A glutamate lies among valines, isoleucines and prolines on the target, an arrestin-like N-terminal domain-containing protein from an uncultured archaeon. An 86-residue minibinder covers this site, mainly with its three strands. The structures and binding effects described here may be plausible, but all are computed, not measured.

Target sequence: MNILEPGGTLDIGLKKDSFMPGEMLKGRVKLILDKPVKARRFLISLIGEEWVDVSCGSGKSQRAKKEEIKIHGDEIELSGETVYDLVEKDFEFKIPEDAPPTIEGNGAGLRWFLHAKLDISMGRDKNARRELFVY

Starting binder: GKNGVVYLFAKNNGRIFIYVIIIDPDLNIKRDRKEAGKIEEAIEFLEEVLEEIQEIIDEDPEDGEDYREGYDELEELVEELKEEAQ

Computed backbone of the complex, before any changes:
Amino acid sequence: MNILEPGGTLDIGLKKDSFMPGEMLKGRVKLILDKPVKARRFLISLIGEEWVDVSCGSGKSQRAKKEEIKIHGDEIELSGETVYDLVEKDFEFKIPEDAPPTIEGNGAGLRWFLHAKLDISMGRDKNARRELFVY
Amino acid sequence: GKNGVVYLFAKNNGRIFIYVIIIDPDLNIKRDRKEAGKIEEAIEFLEEVLEEIQEIIDEDPEDGEDYREGYDELEELVEELKEEAQ
Repeated sequence: MNILEPGGTLDIGLKKDSFMPGEMLKGRVKLILDKPVKARRFLISLIGEEWVDVSCGSGKSQRAKKEEIKIHGDEIELSGETVYDLVEKDFEFKIPEDAPPTIEGNGAGLRWFLHAKLDISMGRDKNARRELFVY
Repeated sequence: GKNGVVYLFAKNNGRIFIYVIIIDPDLNIKRDRKEAGKIEEAIEFLEEVLEEIQEIIDEDPEDGEDYREGYDELEELVEELKEEAQ
């Protein structure tokens, strides 16, 4: 049993990492596998996410809550079911016109990122993530 | 540290974004969000949130200290915004 992703690389290429609401994000993914792998689909997603990690109380009475809420999810299927070896695809997303900005706080935050995924039929998926800054 | 209240604040491109997260004594998370186009709107929103937090403090004196630091930080933010508005 293989408990790791298949060998190779999955890169998300961008000319810049910072965007305004309403701006077009254009990029290119490159997937190189050491050996051919059958996969159901090759995906890229634009994700906006709020996170919270708060606590109250002390010692034995401490209360804590950790949540993540997806505020945006946009997904593109770059390619369908096939045997993958070497794939290079362009993609684009529009940053929502009403996108809240990227904020990193103490105990909470709002983040934007791209997530590339090769959805592998037998074995672990191959994933890549690239953080963005929306201002 | 005691984190009954946390907040996010951003002022960029003519937008004022405020997101206050409150965990009440029953472990519910309340999220108060505002995107304001004017500094006065942001102040009014924060003053309402401060009243909400004060009610939590008043109802639960034993746990009220968990909210005091966040309350004080938001009060300071309100004062800074009021000075900016003048």

That glutamate is the target's E50. Each round mutates the running best, which is initially the starting binder. Residues belong to the binder unless marked as the target's.

## Round 1: N3Y/L8F

After N3Y/L8F, does predicted binding go down? Yes, it drops. In a loop, Y3 trades a backbone hydrogen bond with target S55 for packing against target C56. On strand 1, F8 keeps target I103 and A108 but exchanges G109 for G105, while the binder's V6 and A10 lose their packing. The ring may crowd its neighbours, though either mutation could be responsible.

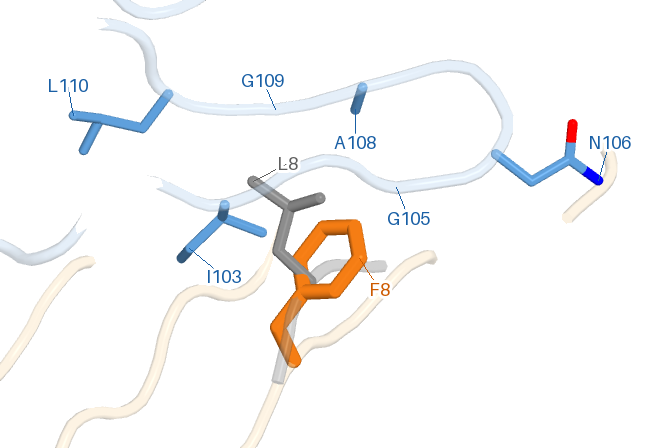
L8F, with the old side chain in gray, the new in orange, and target residues including I103, G105, A108 and G109 in blue. Here and below, any dashes link polar atoms that lie close in one sampled model; the text goes by what most predictions agree on, which may be fewer bonds.

## Round 2: R33Y/D66P

Does R33Y/D66P damage binding? It does; predicted binding suffers. R33, on strand 3, forms a salt bridge with target E50, while D66, in helix 2, contacts target C56 and G57. The mutant cannot be placed reliably, so its contacts are unknown. Losing the charge pair and straining a helix with proline are both plausible costs.

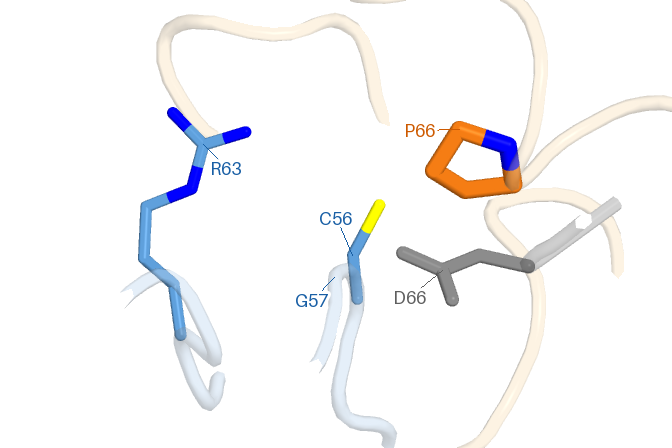
D66P with target C56, G57 and R63.

## Round 3: K2N

Would K2N bind any differently from the running best? Yes, more strongly in the prediction, and it is carried forward. The loop lysine only grazes target S55, whereas asparagine hydrogen-bonds to the backbone of target G57, perhaps steadying the loop. N3 and N12 also gain packing against target V54 and Y135, respectively.

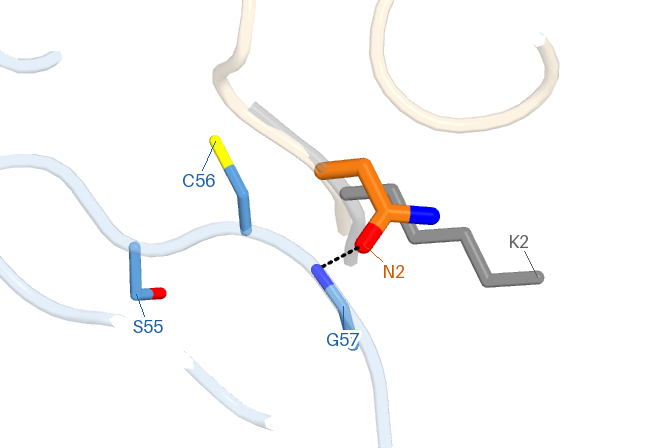
K2N beside target S55, C56 and G57.

## Round 4: L8Y/I29F

After L8Y/I29F, does modelled binding fall? Yes, sharply. L8 nestles against target I103, A108 and G109, and I29, on strand 3, lies along target K65 and E67. The two rings may be too bulky, but no dependable bound structure emerges to confirm this.

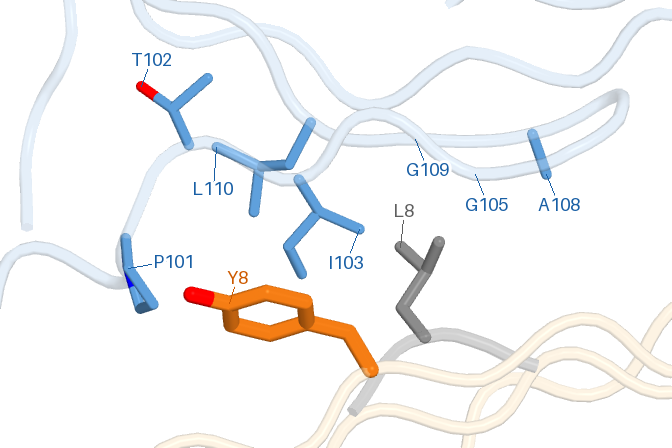
L8Y near target I103, A108 and G109.

## Round 5: I21F/I53V

Does I21F/I53V harm binding? It doesn't; predicted binding improves, and both mutations stay. On strand 2, I21 touches target V52, while F21 also reaches target E50 and A108. Position 53, in helix 1, has no lasting target contact before or after. The ring's broader coverage is the likelier explanation, although it is not tested alone.

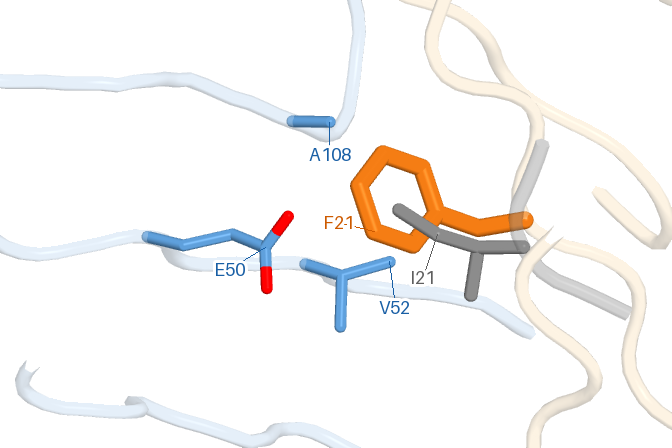
I21F with target E50, V52 and A108.

## Round 6: Y19T

Would Y19T change how well the binder holds the target? Yes, the computed grip is stronger, and T19 joins the running best. On strand 2, tyrosine rests against target L110; threonine instead packs against target E50 and hydrogen-bonds to it. A short hydroxyl-bearing side chain seems to suit this carboxylate, even though R31 loses its salt bridge to target E67.

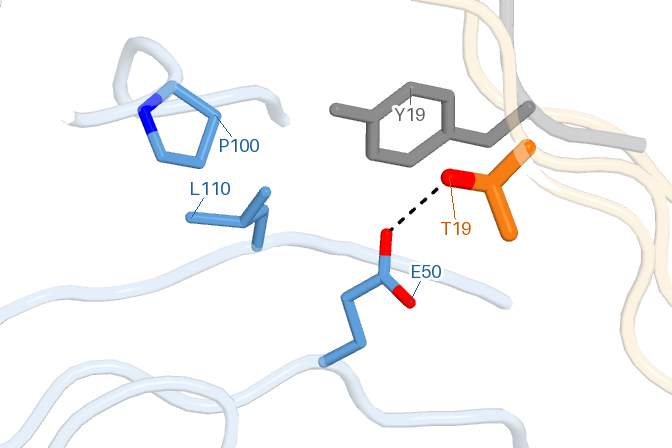
Y19T with target E50, P100 and L110.

## Round 7: G4L

After G4L, does predicted binding decline? No, it stays about level, and the running best stands. The loop glycine has no steady partner, while leucine meets target C56. However, N3 loses its contacts with target V54 and S55, which may offset the gain.

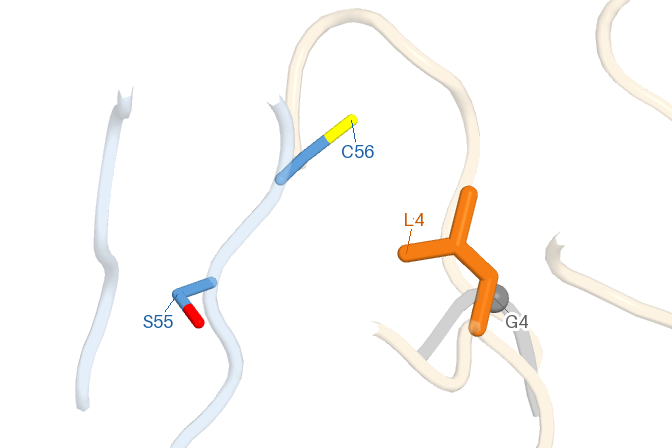
G4L beside target S55 and C56.

## Round 8: T19Y/F21P

Does T19Y/F21P impair binding? It does; modelled binding weakens. The restored tyrosine touches target E50 without threonine's hydrogen bond, and P21 keeps target V52 but loses E50 and A108. Proline also lacks the backbone NH used in strand pairing, so both mutations may contribute.

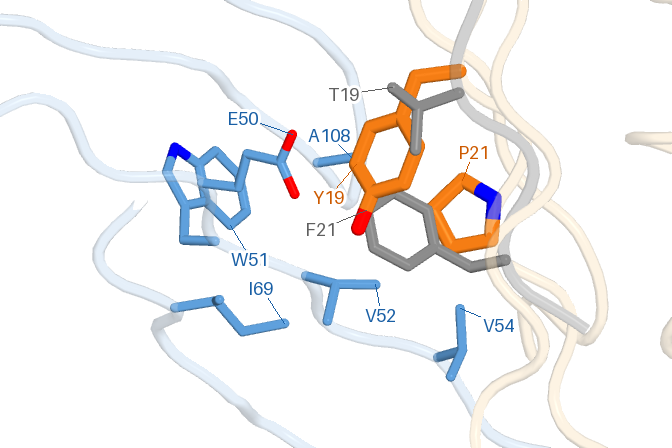
T19Y/F21P near target E50, V52 and A108.

## Round 9: V6F

Would V6F bind any differently from the running best? Yes, it is predicted to bind more weakly. On strand 1, valine contacts target V54, and phenylalanine adds target V52 and A108. N3 loses contacts, but it does so without penalty in round 7, so the contacts leave this drop unexplained.

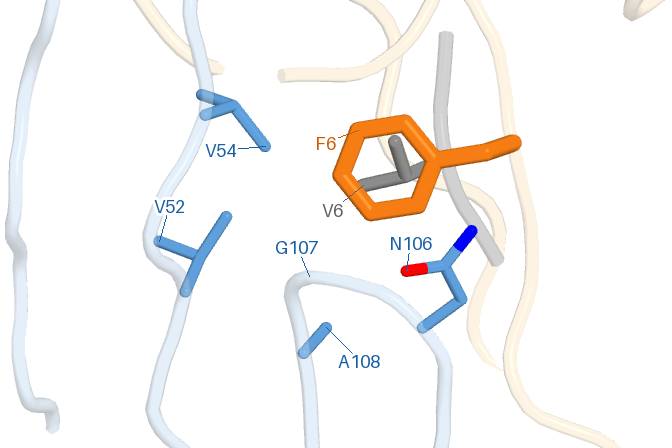
V6F near target V52, V54 and A108.

## Round 10: L8F/A10N

After L8F/A10N, does computed binding go down? Yes, by a wide margin. F8 keeps leucine's contacts with target E50, I103, A108 and G109 and adds L110. Further along strand 1, N10 keeps alanine's contact with target I103 and adds P101. Crowding, or burying a polar amide against nonpolar residues, may outweigh the extra contact.

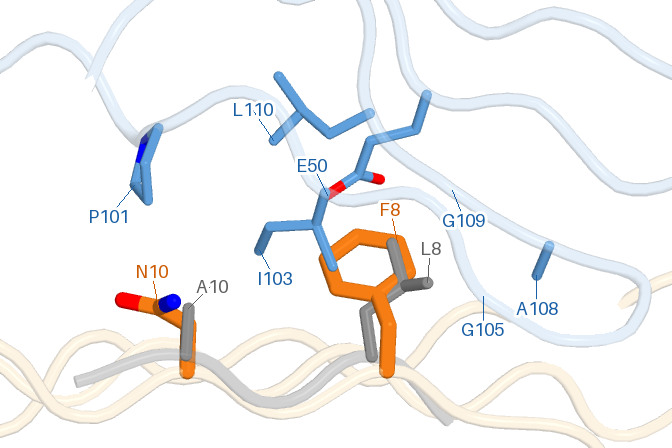
L8F/A10N near target P101, I103, A108 and L110.

## Round 11: A10T

Does A10T hurt binding? It does; predicted binding falls. Both side chains sit against target I103, so threonine adds bulk and a hydroxyl without finding a new partner. N3 also loses its hydrogen bond to target S55. Together with round 10, this suggests that position 10 suits something small and nonpolar.

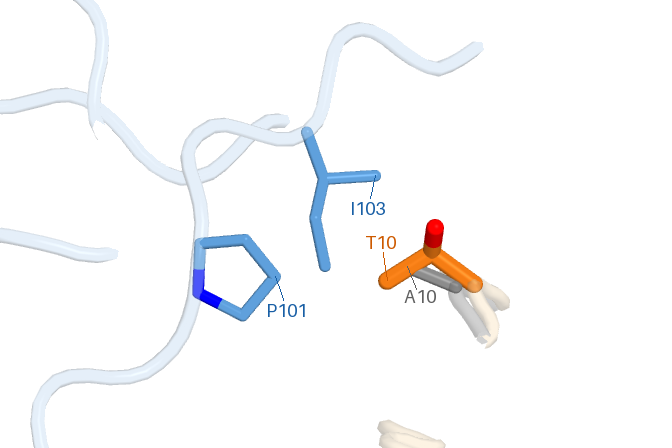
A10T beside target P101 and I103.

## Round 12: G1E/F17L

Would G1E/F17L make any difference to binding? Yes, it is expected to weaken it. G1 brushes target S55 and Q62, and E1 finds no steady partner. On strand 2, F17 covers target P100 and P101, whereas leucine reaches only P100. Aromatic rings stack well on prolines, so F17L is the likelier cause, though it is not isolated.

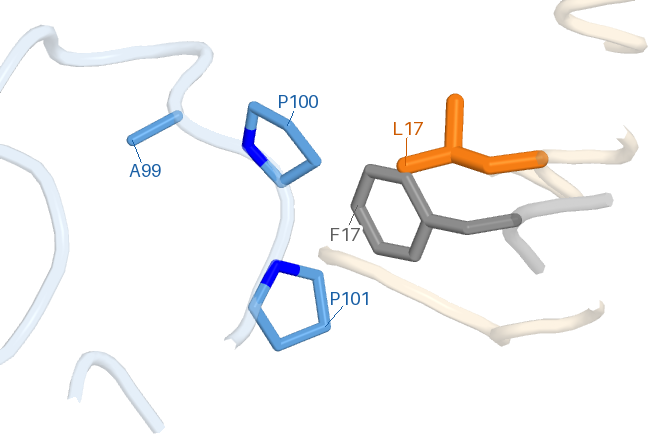
F17L with target A99, P100 and P101.

## Round 13: N13K/I23V

After N13K/I23V, does predicted binding drop? No, it holds roughly level, and neither mutation is kept. Loop residue 13 only skims the target near M20 in either form. On strand 2, valine preserves isoleucine's packing against target V54, which may be all this position needs.

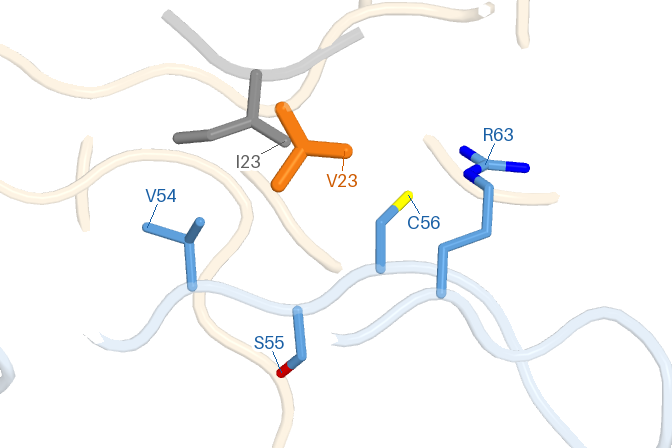
I23V near target V54, C56 and R63.

## Round 14: P25E

Does P25E damage binding? It doesn't; modelled binding is stable, and the running best keeps P25. Both loop residues make only glancing contact with target R63, and glutamate forms no salt bridge despite the opposite charges.

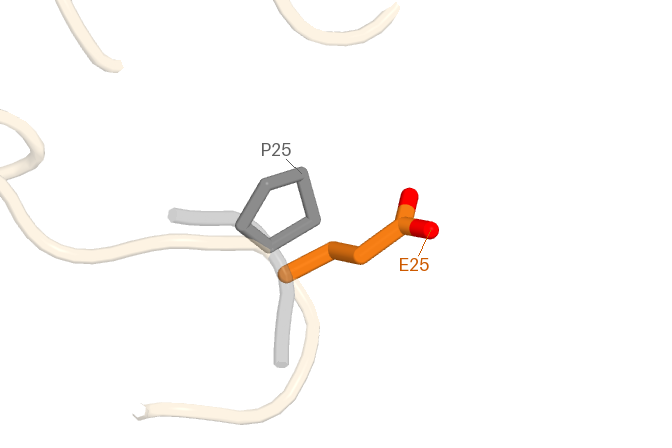
P25E, with no target residue close enough to be drawn.

## Round 15: V6A

Would V6A bind any differently from the running best? No, the prediction is essentially unchanged, so V6 remains. Alanine gives up firm packing against target V54 and only brushes that patch. Valine's contact may matter little, or gains elsewhere, such as L27 against target R63, may compensate.

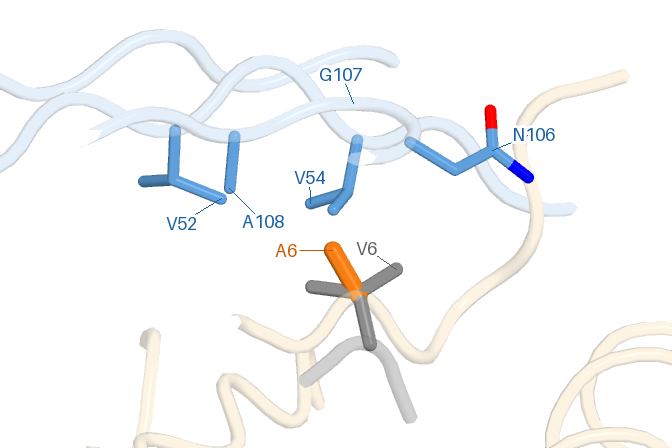
V6A near target V52, V54 and G107.

## Round 16: V6Y/N12S

After V6Y/N12S, does predicted binding go down? No, it rises instead, and both mutations are carried forward. Y6 keeps target V54 and adds V52 and G107. On the same strand, S12 retains the hydrogen bond to the backbone of target Y135, while its packing moves from that residue to target P101. Given round 9, a ring alone seems insufficient; tyrosine's hydroxyl, the smaller serine or both may account for the gain.

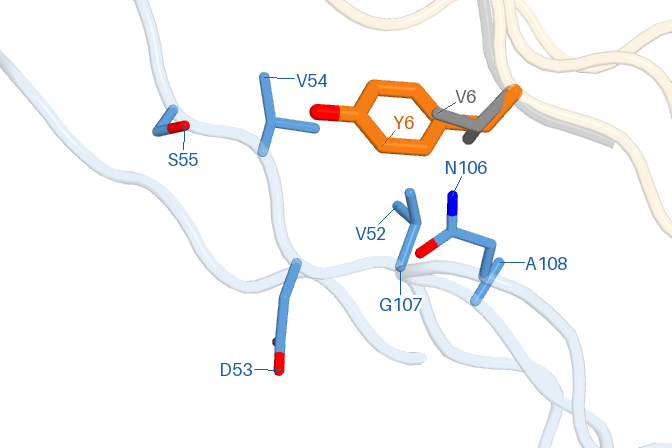
V6Y near target V52, V54 and G107.

## Round 17: G4L/D66Y

Does G4L/D66Y harm binding? It doesn't; computed binding is about the same, and the pair is not adopted. Neither G4 nor D66 has a steady target contact in the running best, and both replacements reach target C56. Losses elsewhere, including F21 against target E50 and I29 against target V52, may cancel the benefit.

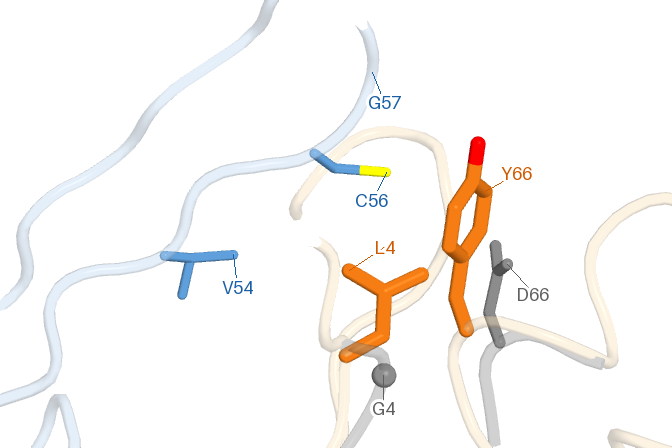
G4L/D66Y with target V54, C56 and G57.

## What the target wants

The overall best is the round 16 design, K2N/V6Y/N12S/Y19T/I21F/I53V, which is predicted to bind far better than the start.

Final binder: GNNGVYYLFAKSNGRIFITVFIIDPDLNIKRDRKEAGKIEEAIEFLEEVLEEVQEIIDEDPEDGEDYREGYDELEELVEELKEEAQ

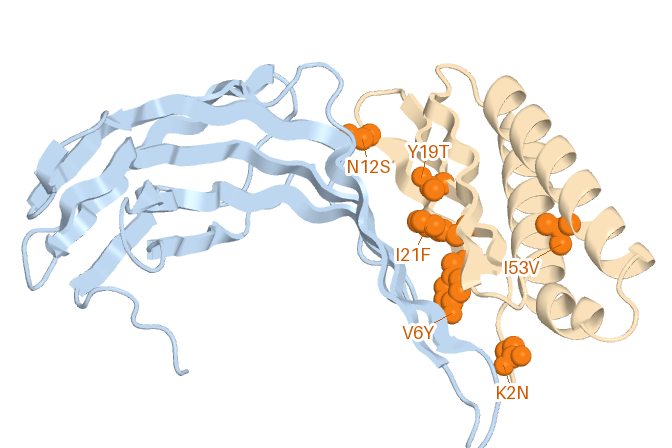
The final complex, with the target in pale blue, the binder in pale orange and side chains that differ from the start as orange spheres.

The predictions favor a largely nonpolar strand face with carefully matched sizes: leucine at 8 and alanine at 10 against target I103, phenylalanine at 17 over target P100 and P101, and isoleucine or valine at 23 against target V54. Y6 and F21 cover target V52, although each arrives alongside another mutation.

They also favor polar partners for target E50, with a hydrogen bond from T19 and salt bridges from R31 and R33. At the edges, short polar residues, N2 and S12, bond to the target's backbone at G57 and Y135.

Designs with rings at 8, larger polar residues at 10, phenylalanine at 6, or proline at 21 or 66 fare worse in the predictions, though only A10T and V6F are tested alone. Extra packing against target C56 from positions 4 and 66 brings no predicted advantage, so more contact is not in itself a reason to keep a mutation.